The nanobody covered a mostly beta-sheet surface of an HMA domain-containing protein from Actinomycetes. The patch took in the target's N-terminus, neighbouring strands and their adjoining loops, and it offered small hydrophobic side chains, exposed backbone, an aspartate and an arginine.

Target sequence: MTIQTYRVSGMTCGHCASAVNKELTALDGVADVAVNLETGEVRVASTGPLDDGQVRDAIAEAGFELV

Starting nanobody: QVQLVESGGGLVQAGGSLRLSCAASGFTSGIAAMAWYRQAPGKQRELVAAIFSNGRTDYADFVKGRFTISRGNAKNTVYLQMNSLSVEDTAVYYCATVARRGDRLLDPYWGQGTQVTVSS

Co-folded model of the target and the binder:
């Protein structure tokens, strides 16, 4: 079980957090996702290491950008 | 104050069964996910099974339906029922947890491990 931390730009509301949560949770091995709207920080709990490219693509699908 | 207590390990003959338990205590926040990992000598630690905050479970391919992860009534306990054990399952089994407080994920906590030894 690991937690990886990412910074995401463009998130300004709770609906934004839900979209990011949905896309990241669809990735294999993702157990839970926490979004901090004040900082743009996204913490992802997973069973193993995540592919940074897959994370970037998921964030883009949610409509935001991985910093 | 925070404790993960693993139990149920031991020596068992091939084809036998063991039930591992992991009890989490001292957490002031909810347990978001719990998982079992194992590590055999000279090998890297590998996922065995996980149970996620939404109730979804995940199993490593080598489990092949032999193991079942479940949560206890209080949601702070996780079990691993291991059936049809073989010598290849010999390892130290570790429980790991992630706690959640509202919109925050806390750093993972790991147990000390319980030895499972399968003899032929």
């Amino acid at each position: 079980m690991t937690i990886q931390t990412y910074r995401v730009s463009g998130m300004t509301c709770g609906h934004c957090a839900s979209a990011v949560n949905k896309e990241l949770t669809a990735l294999d091995g993702v157990a839970d996702v926490a979004v901090n709207l004040e900082t743009g920080e996204v913490r992802v709990a997973s069973t193993g290491p995540l592919d940074d490219g897959q994370v970037r693509d998921a964030i883009a699908e949610a409509g935001f950008e991985l910093v | 104050q925070v404790q993960l207590v693993e139990s149920g390990g031991g020596l068992v003959q091939a084809g036998g069964s063991l039930r591992l338990s992991c009890a989490a205590s001292g957490f002031t926040s909810g347990i978001a996910a719990m998982a079992w990992y194992r590590q055999a000598p000279g090998k890297q630690r590998e996922l065995v099974a996980a149970i996620f905050s939404n109730g979804r479970t995940d199993y490593a391919d080598f489990v092949k339906g032999r193991f079942t992860i479940s949560r206890g009534n209080a949601k702070n306990t996780v079990y691993l029922q291991m059936n049809s054990l073989s010598v290849e399952d010999t390892a130290v089994y570790y429980c790991a947890t992630v706690a959640r407080r509202g919109d925050r994920l806390l750093d993972p906590y790991w147990g000390q491990g319980t030895q499972v030894t399968v003899s032929s």

All structures and outcomes here were computed rather than measured, with binding predicted from a model's score for the interface. Each variant was built on the working design, meaning the best one so far, and compared with it.

The first variant was D103->N, at a CDR3 aspartate that only grazed target A34. The mutation was predicted to be tolerated, and the working design stayed as it was. The asparagine brushed target A34 and V35, which suggested that the negative charge mattered little at this fringe of the interface.

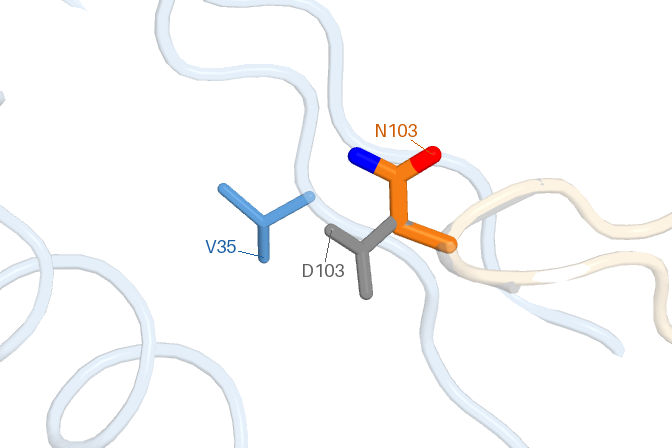
D103->N beside target V35, with the old side chain in gray, the new one in orange and target residues in blue. The close-ups each come from a single predicted structure, whose polar contacts are dashed; the text goes by what most predictions agree on, which may be fewer bonds.

L105->N changed a CDR3 leucine that lay against target D32, V33, A34, R43, V44 and A45, with a backbone hydrogen bond to R43. Computed binding went down. The variant could not be placed reliably, but a polar amide was probably a poor substitute for a leucine spread across the target's strands.

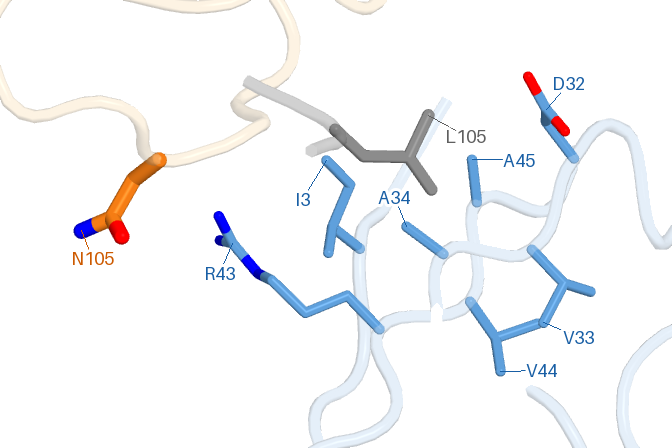
L105->N overlaid on the earlier pose, with target I3, D32 to A34 and R43 to A45.

D103->K put a positive charge at the CDR3 position that skimmed target A34. It underperformed in silico, leaving no dependable geometry to inspect. Since neutral asparagine had been tolerated, the trouble may have been an added positive charge in a loop already rich in arginine.

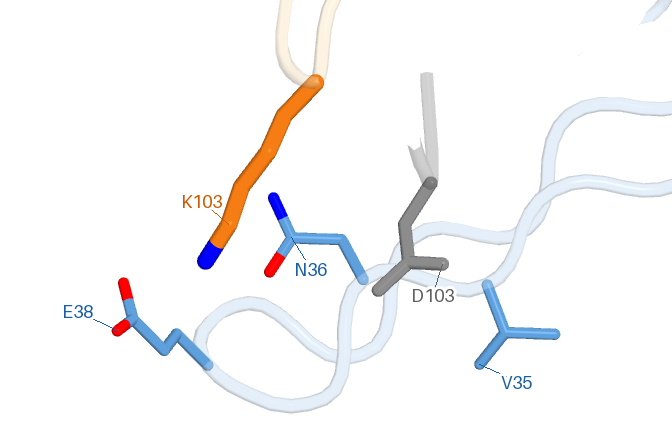
D103->K overlaid on the earlier pose, near target V35, N36 and E38.

V98->M lengthened a CDR3 side chain that rested on target M1 and A45. This was expected to hurt. The resulting binding mode was uncertain, though a compact valine plausibly fitted a space too short for methionine.

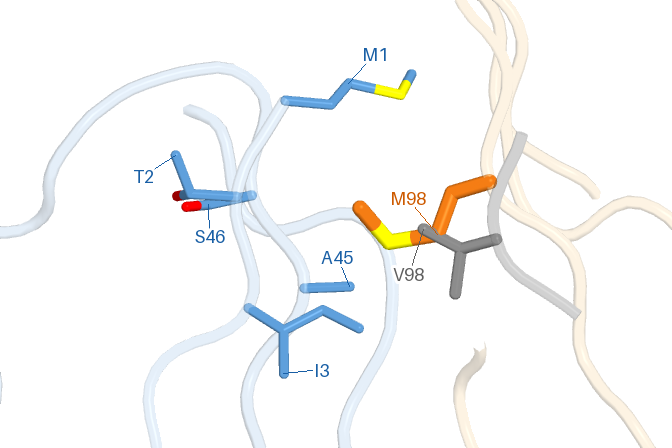
V98->M among target M1, T2, I3, A45 and S46.

F52->H replaced the CDR2 ring that contacted target V30, A31 and T47. The variant was level by the score and was not kept. Histidine stayed against target A31 and hydrogen-bonded to the V30 backbone, while binder S53 gained hydrogen bonds to target A31 and D32. These polar contacts may have offset the lost hydrophobic packing.

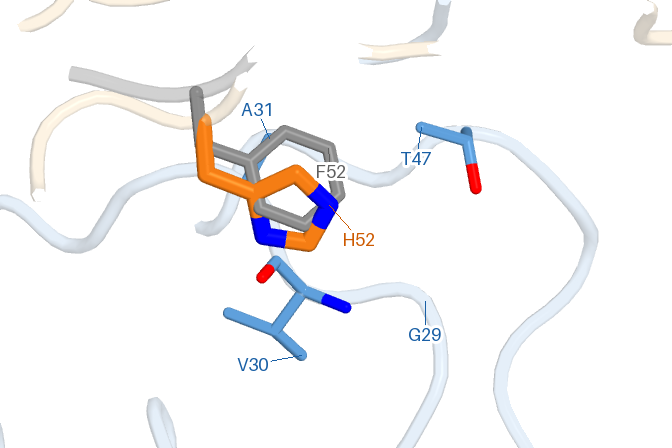
F52->H with target G29, V30, A31 and T47.

R104->Y + P108->Y altered CDR3, where the arginine just reached target A34 and the proline sat on target M1 and I3. Computed binding held steady, so neither was carried forward. Y104 met target N36, and Y108 kept the proline's partners. Binder L105 lost contact with target D32 to A34, while binder A33, R100 and L106 gained packing, apparently an even trade.

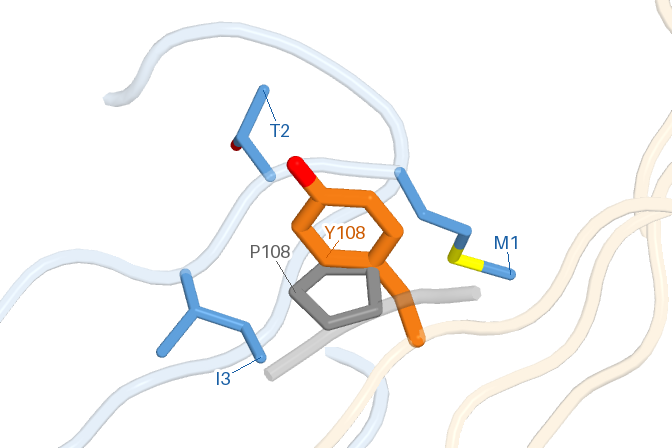
P108->Y with target M1, T2 and I3.

R56->M + R100->I removed two arginines. R56 in CDR2 had hydrogen-bonded to the backbone of target V30, and R100 in CDR3 had made a salt bridge with target D32 and a hydrogen bond to the target's V33 backbone. The pair was predicted to be damaging, and no trustworthy complex emerged. Neither new side chain could supply those polar bonds, but the cost could not be assigned to one mutation.

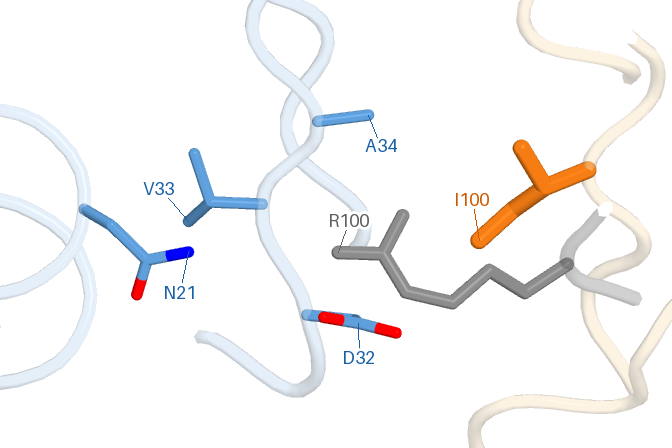
R100->I overlaid on the earlier pose, with target N21, D32, V33 and A34.

D103->Y + R104->Y placed aromatic rings at adjacent CDR3 positions, each previously in slight contact with target A34. The variant performed comparably in silico and was set aside. Y103 remained peripheral, while Y104 leaned on target R43 and hydrogen-bonded to it. Bulk seemed acceptable here, although the added contact brought no evident reward.

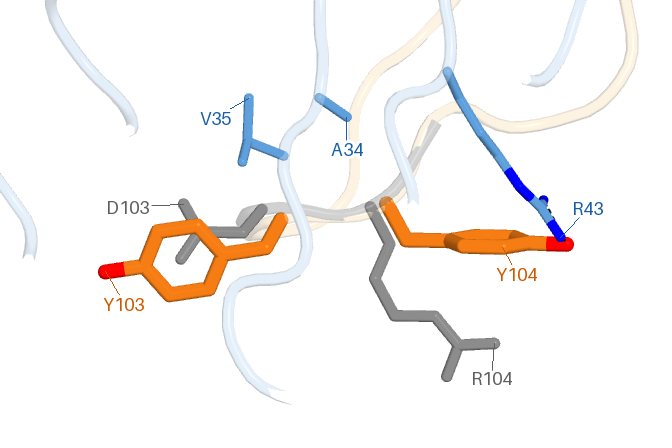
D103->Y + R104->Y near target A34, V35 and R43.

R100->S shortened the CDR3 residue that paired with target D32 and bonded to the target's V33 backbone. It was predicted to be neutral, leaving the working design unchanged. Serine hardly reached target D32, and binder L106 took over from L105 against target D32 to A34. The salt bridge therefore looked dispensable, perhaps because the loop could rearrange.

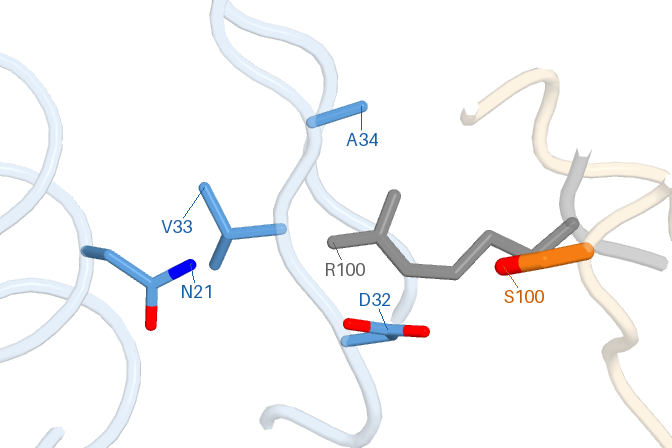
R100->S beside target N21, D32, V33 and A34.

R100->W exchanged the same arginine, with its bonds to target D32 and V33, for a large aromatic residue. It outperformed in silico and became the working design. Tryptophan hydrogen-bonded to target D32 and lay across D32, V33 and A34, while binder L105 stopped packing against target R43 and V44. The indole probably suited this strand by combining a hydrogen bond donor with a broad surface that neither arginine nor serine offered.

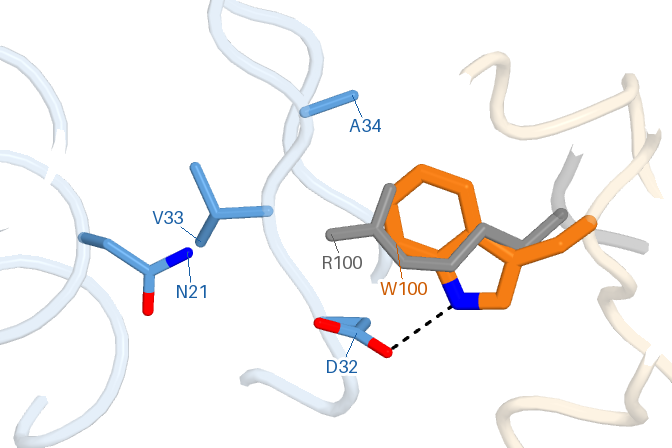
R100->W beside target N21, D32, V33 and A34.

A32->V enlarged a CDR1 alanine that touched target D32. Computed binding was essentially unchanged, and alanine stayed. Valine met the same aspartate and found no new partner, so its extra carbons presumably had little to bury.

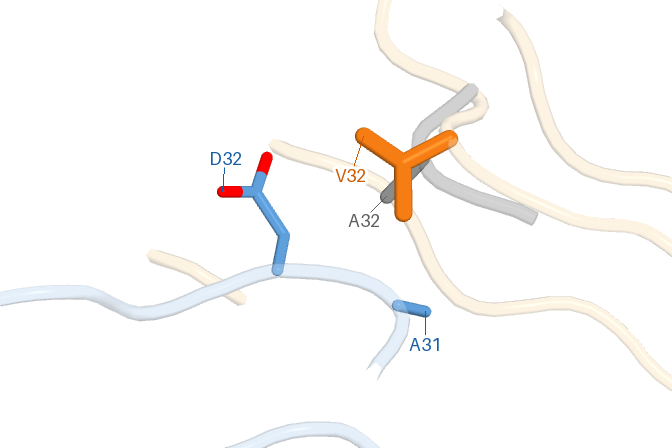
Binder A32->V next to target A31 and D32.

F52->I + W100->R replaced the CDR2 ring on target A31 and T47, along with the CDR3 tryptophan on target D32 to A34. The variant was inferior by the score. Isoleucine retained only target A31, and arginine recovered its earlier polar bonds. Undoing the tryptophan likely contributed, given the earlier comparison at position 100, but the isoleucine's own effect was not isolated.

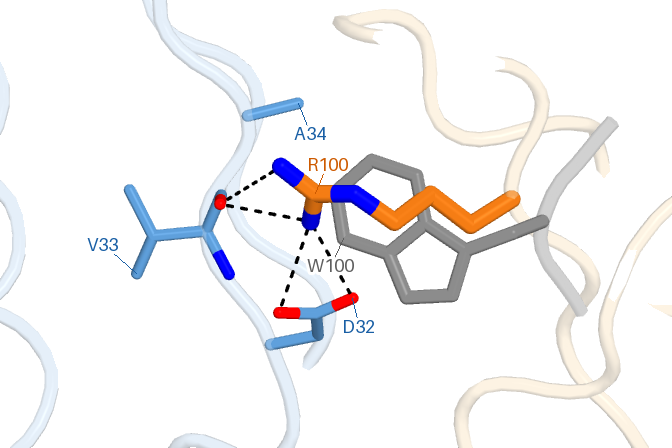
W100->R with target D32, V33 and A34.

V98->L added one carbon to the CDR3 valine seated against target M1 and A45. Computed binding went down sharply, and the model settled on no clear arrangement. With methionine also disfavored, the likely lesson was that hydrophobicity alone was insufficient and this site preferred a short, beta-branched shape.

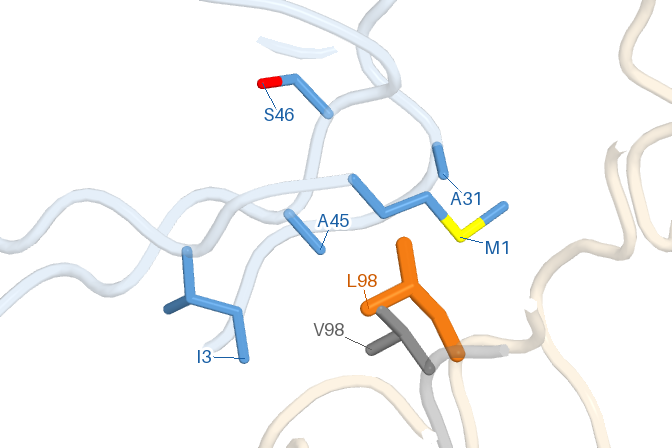
V98->L among target M1, I3, A31, A45 and S46.

A33->V enlarged a CDR1 alanine that had only marginal contact with target M1 and A31. The mutation was predicted to be advantageous and joined W100 in the working design. Valine packed against both residues, probably filling a small hydrophobic gap. The same substitution at binder position 32 had been neutral, so the benefit seemed to depend on having nonpolar surface just beyond alanine's reach.

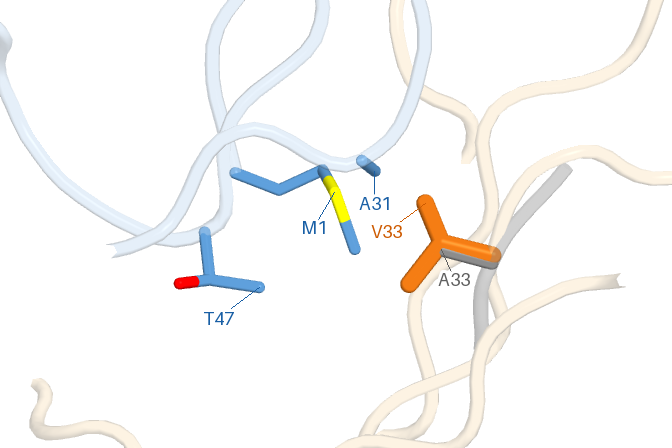
Binder A33->V next to target M1, A31 and T47.

R56->Y swapped out the CDR2 arginine that hydrogen-bonded to the backbone of target V30. This was expected to hurt badly. No reliable structure was available, but tyrosine may have lacked the flexible reach to make that bond. That reading also fitted the earlier pair containing R56->M.

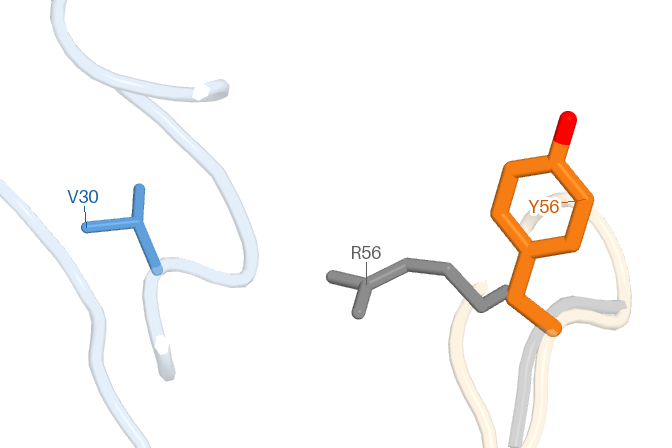
R56->Y overlaid on the earlier pose, beside target V30.

P108->E introduced an acid at the CDR3 proline then resting on target M1, T2 and I3. It underperformed by a wide margin in silico. Glutamate still touched target M1 and I3, but binder R56 lost its bond to target V30, W100 lost contact with target V33, and L106 moved onto target D32 to A34. Because tyrosine had been tolerated here in a paired variant, charge against a hydrophobic patch seemed a likelier cause than the loss of proline itself.

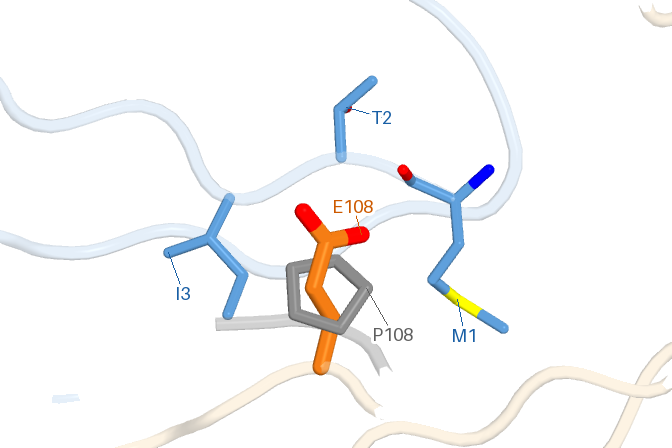
P108->E with target M1, T2 and I3.

L105->F changed the CDR3 leucine that by then contacted target I3 and D32 to A34, with a backbone hydrogen bond to target R43. It was predicted to be damaging. Phenylalanine kept that packing and extended it to target R43 and A45, but the backbone bond disappeared, as did the salt bridge from binder D107 to target R43. The ring may have pushed the loop out of register, costing more than the added contact returned.

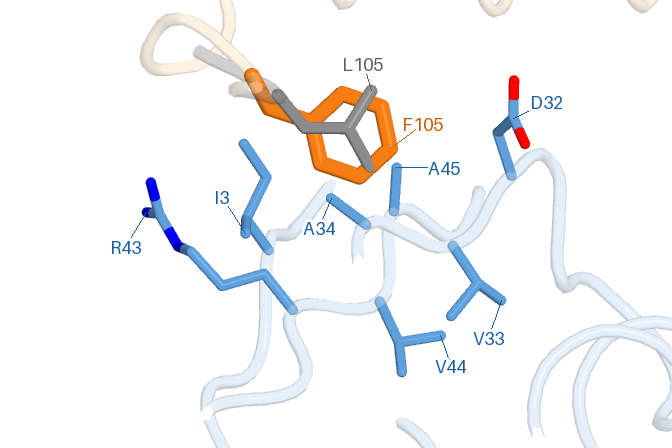
L105->F with target I3, D32 to A34 and R43 to A45.

D58->Q + D107->G removed two acids, one in CDR2 with no consistent target contact and one in CDR3 that formed a salt bridge with target R43. Computed binding went up, and both mutations entered the working design. Q58 hydrogen-bonded to target T47, G107 lightly brushed target I3, and binder P108 drew away from target T2 and I3. The new hydrogen bond, a freer loop or the reduced negative charge could each have contributed, since neither mutation was tested alone.

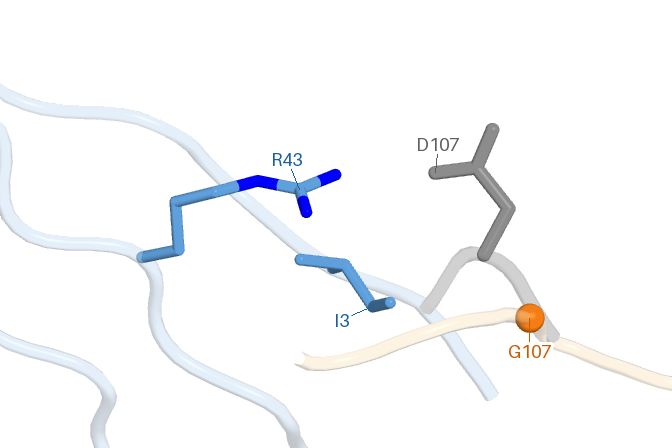
D107->G near target I3 and R43.

The best design overall carried A33->V + D58->Q + R100->W + D107->G. It was far superior to the start by the score, and its interface was modelled with confidence.

Final nanobody: QVQLVESGGGLVQAGGSLRLSCAASGFTSGIAVMAWYRQAPGKQRELVAAIFSNGRTQYADFVKGRFTISRGNAKNTVYLQMNSLSVEDTAVYYCATVAWRGDRLLGPYWGQGTQVTVSS

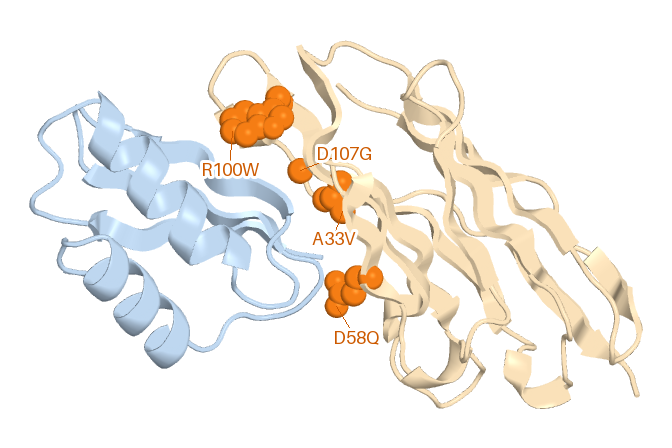
The whole final complex, with the target in pale blue, the binder in pale orange and side chains that differ from the start as orange spheres.

For this target, the predictions favored a closely fitted hydrophobic cradle around target M1, formed by binder V33, Y37, A96, V98, P108 and W110. Valine was preferred to alanine at binder position 33 and to longer chains at 98. Along the target's D32 to A34 strand, they favored tryptophan at binder position 100 for combined packing and hydrogen bonding, and leucine at 105 with its backbone bonded to target R43.

Around the target's loops, the preferred design used binder R56 to bond to the backbone of target V30 and F52 to cover target A31 and T47, though histidine was tolerated at 52. Binder Y37, L47 and Q58 also engaged target T47. Positions 32, 103 and 104 of the binder were more permissive, and neither starting salt bridge was needed in the best design. The mutations predicted to be most worth avoiding were leucine at 98, tyrosine at 56 and glutamate at 108, followed by methionine at 98, asparagine or phenylalanine at 105, and lysine at 103.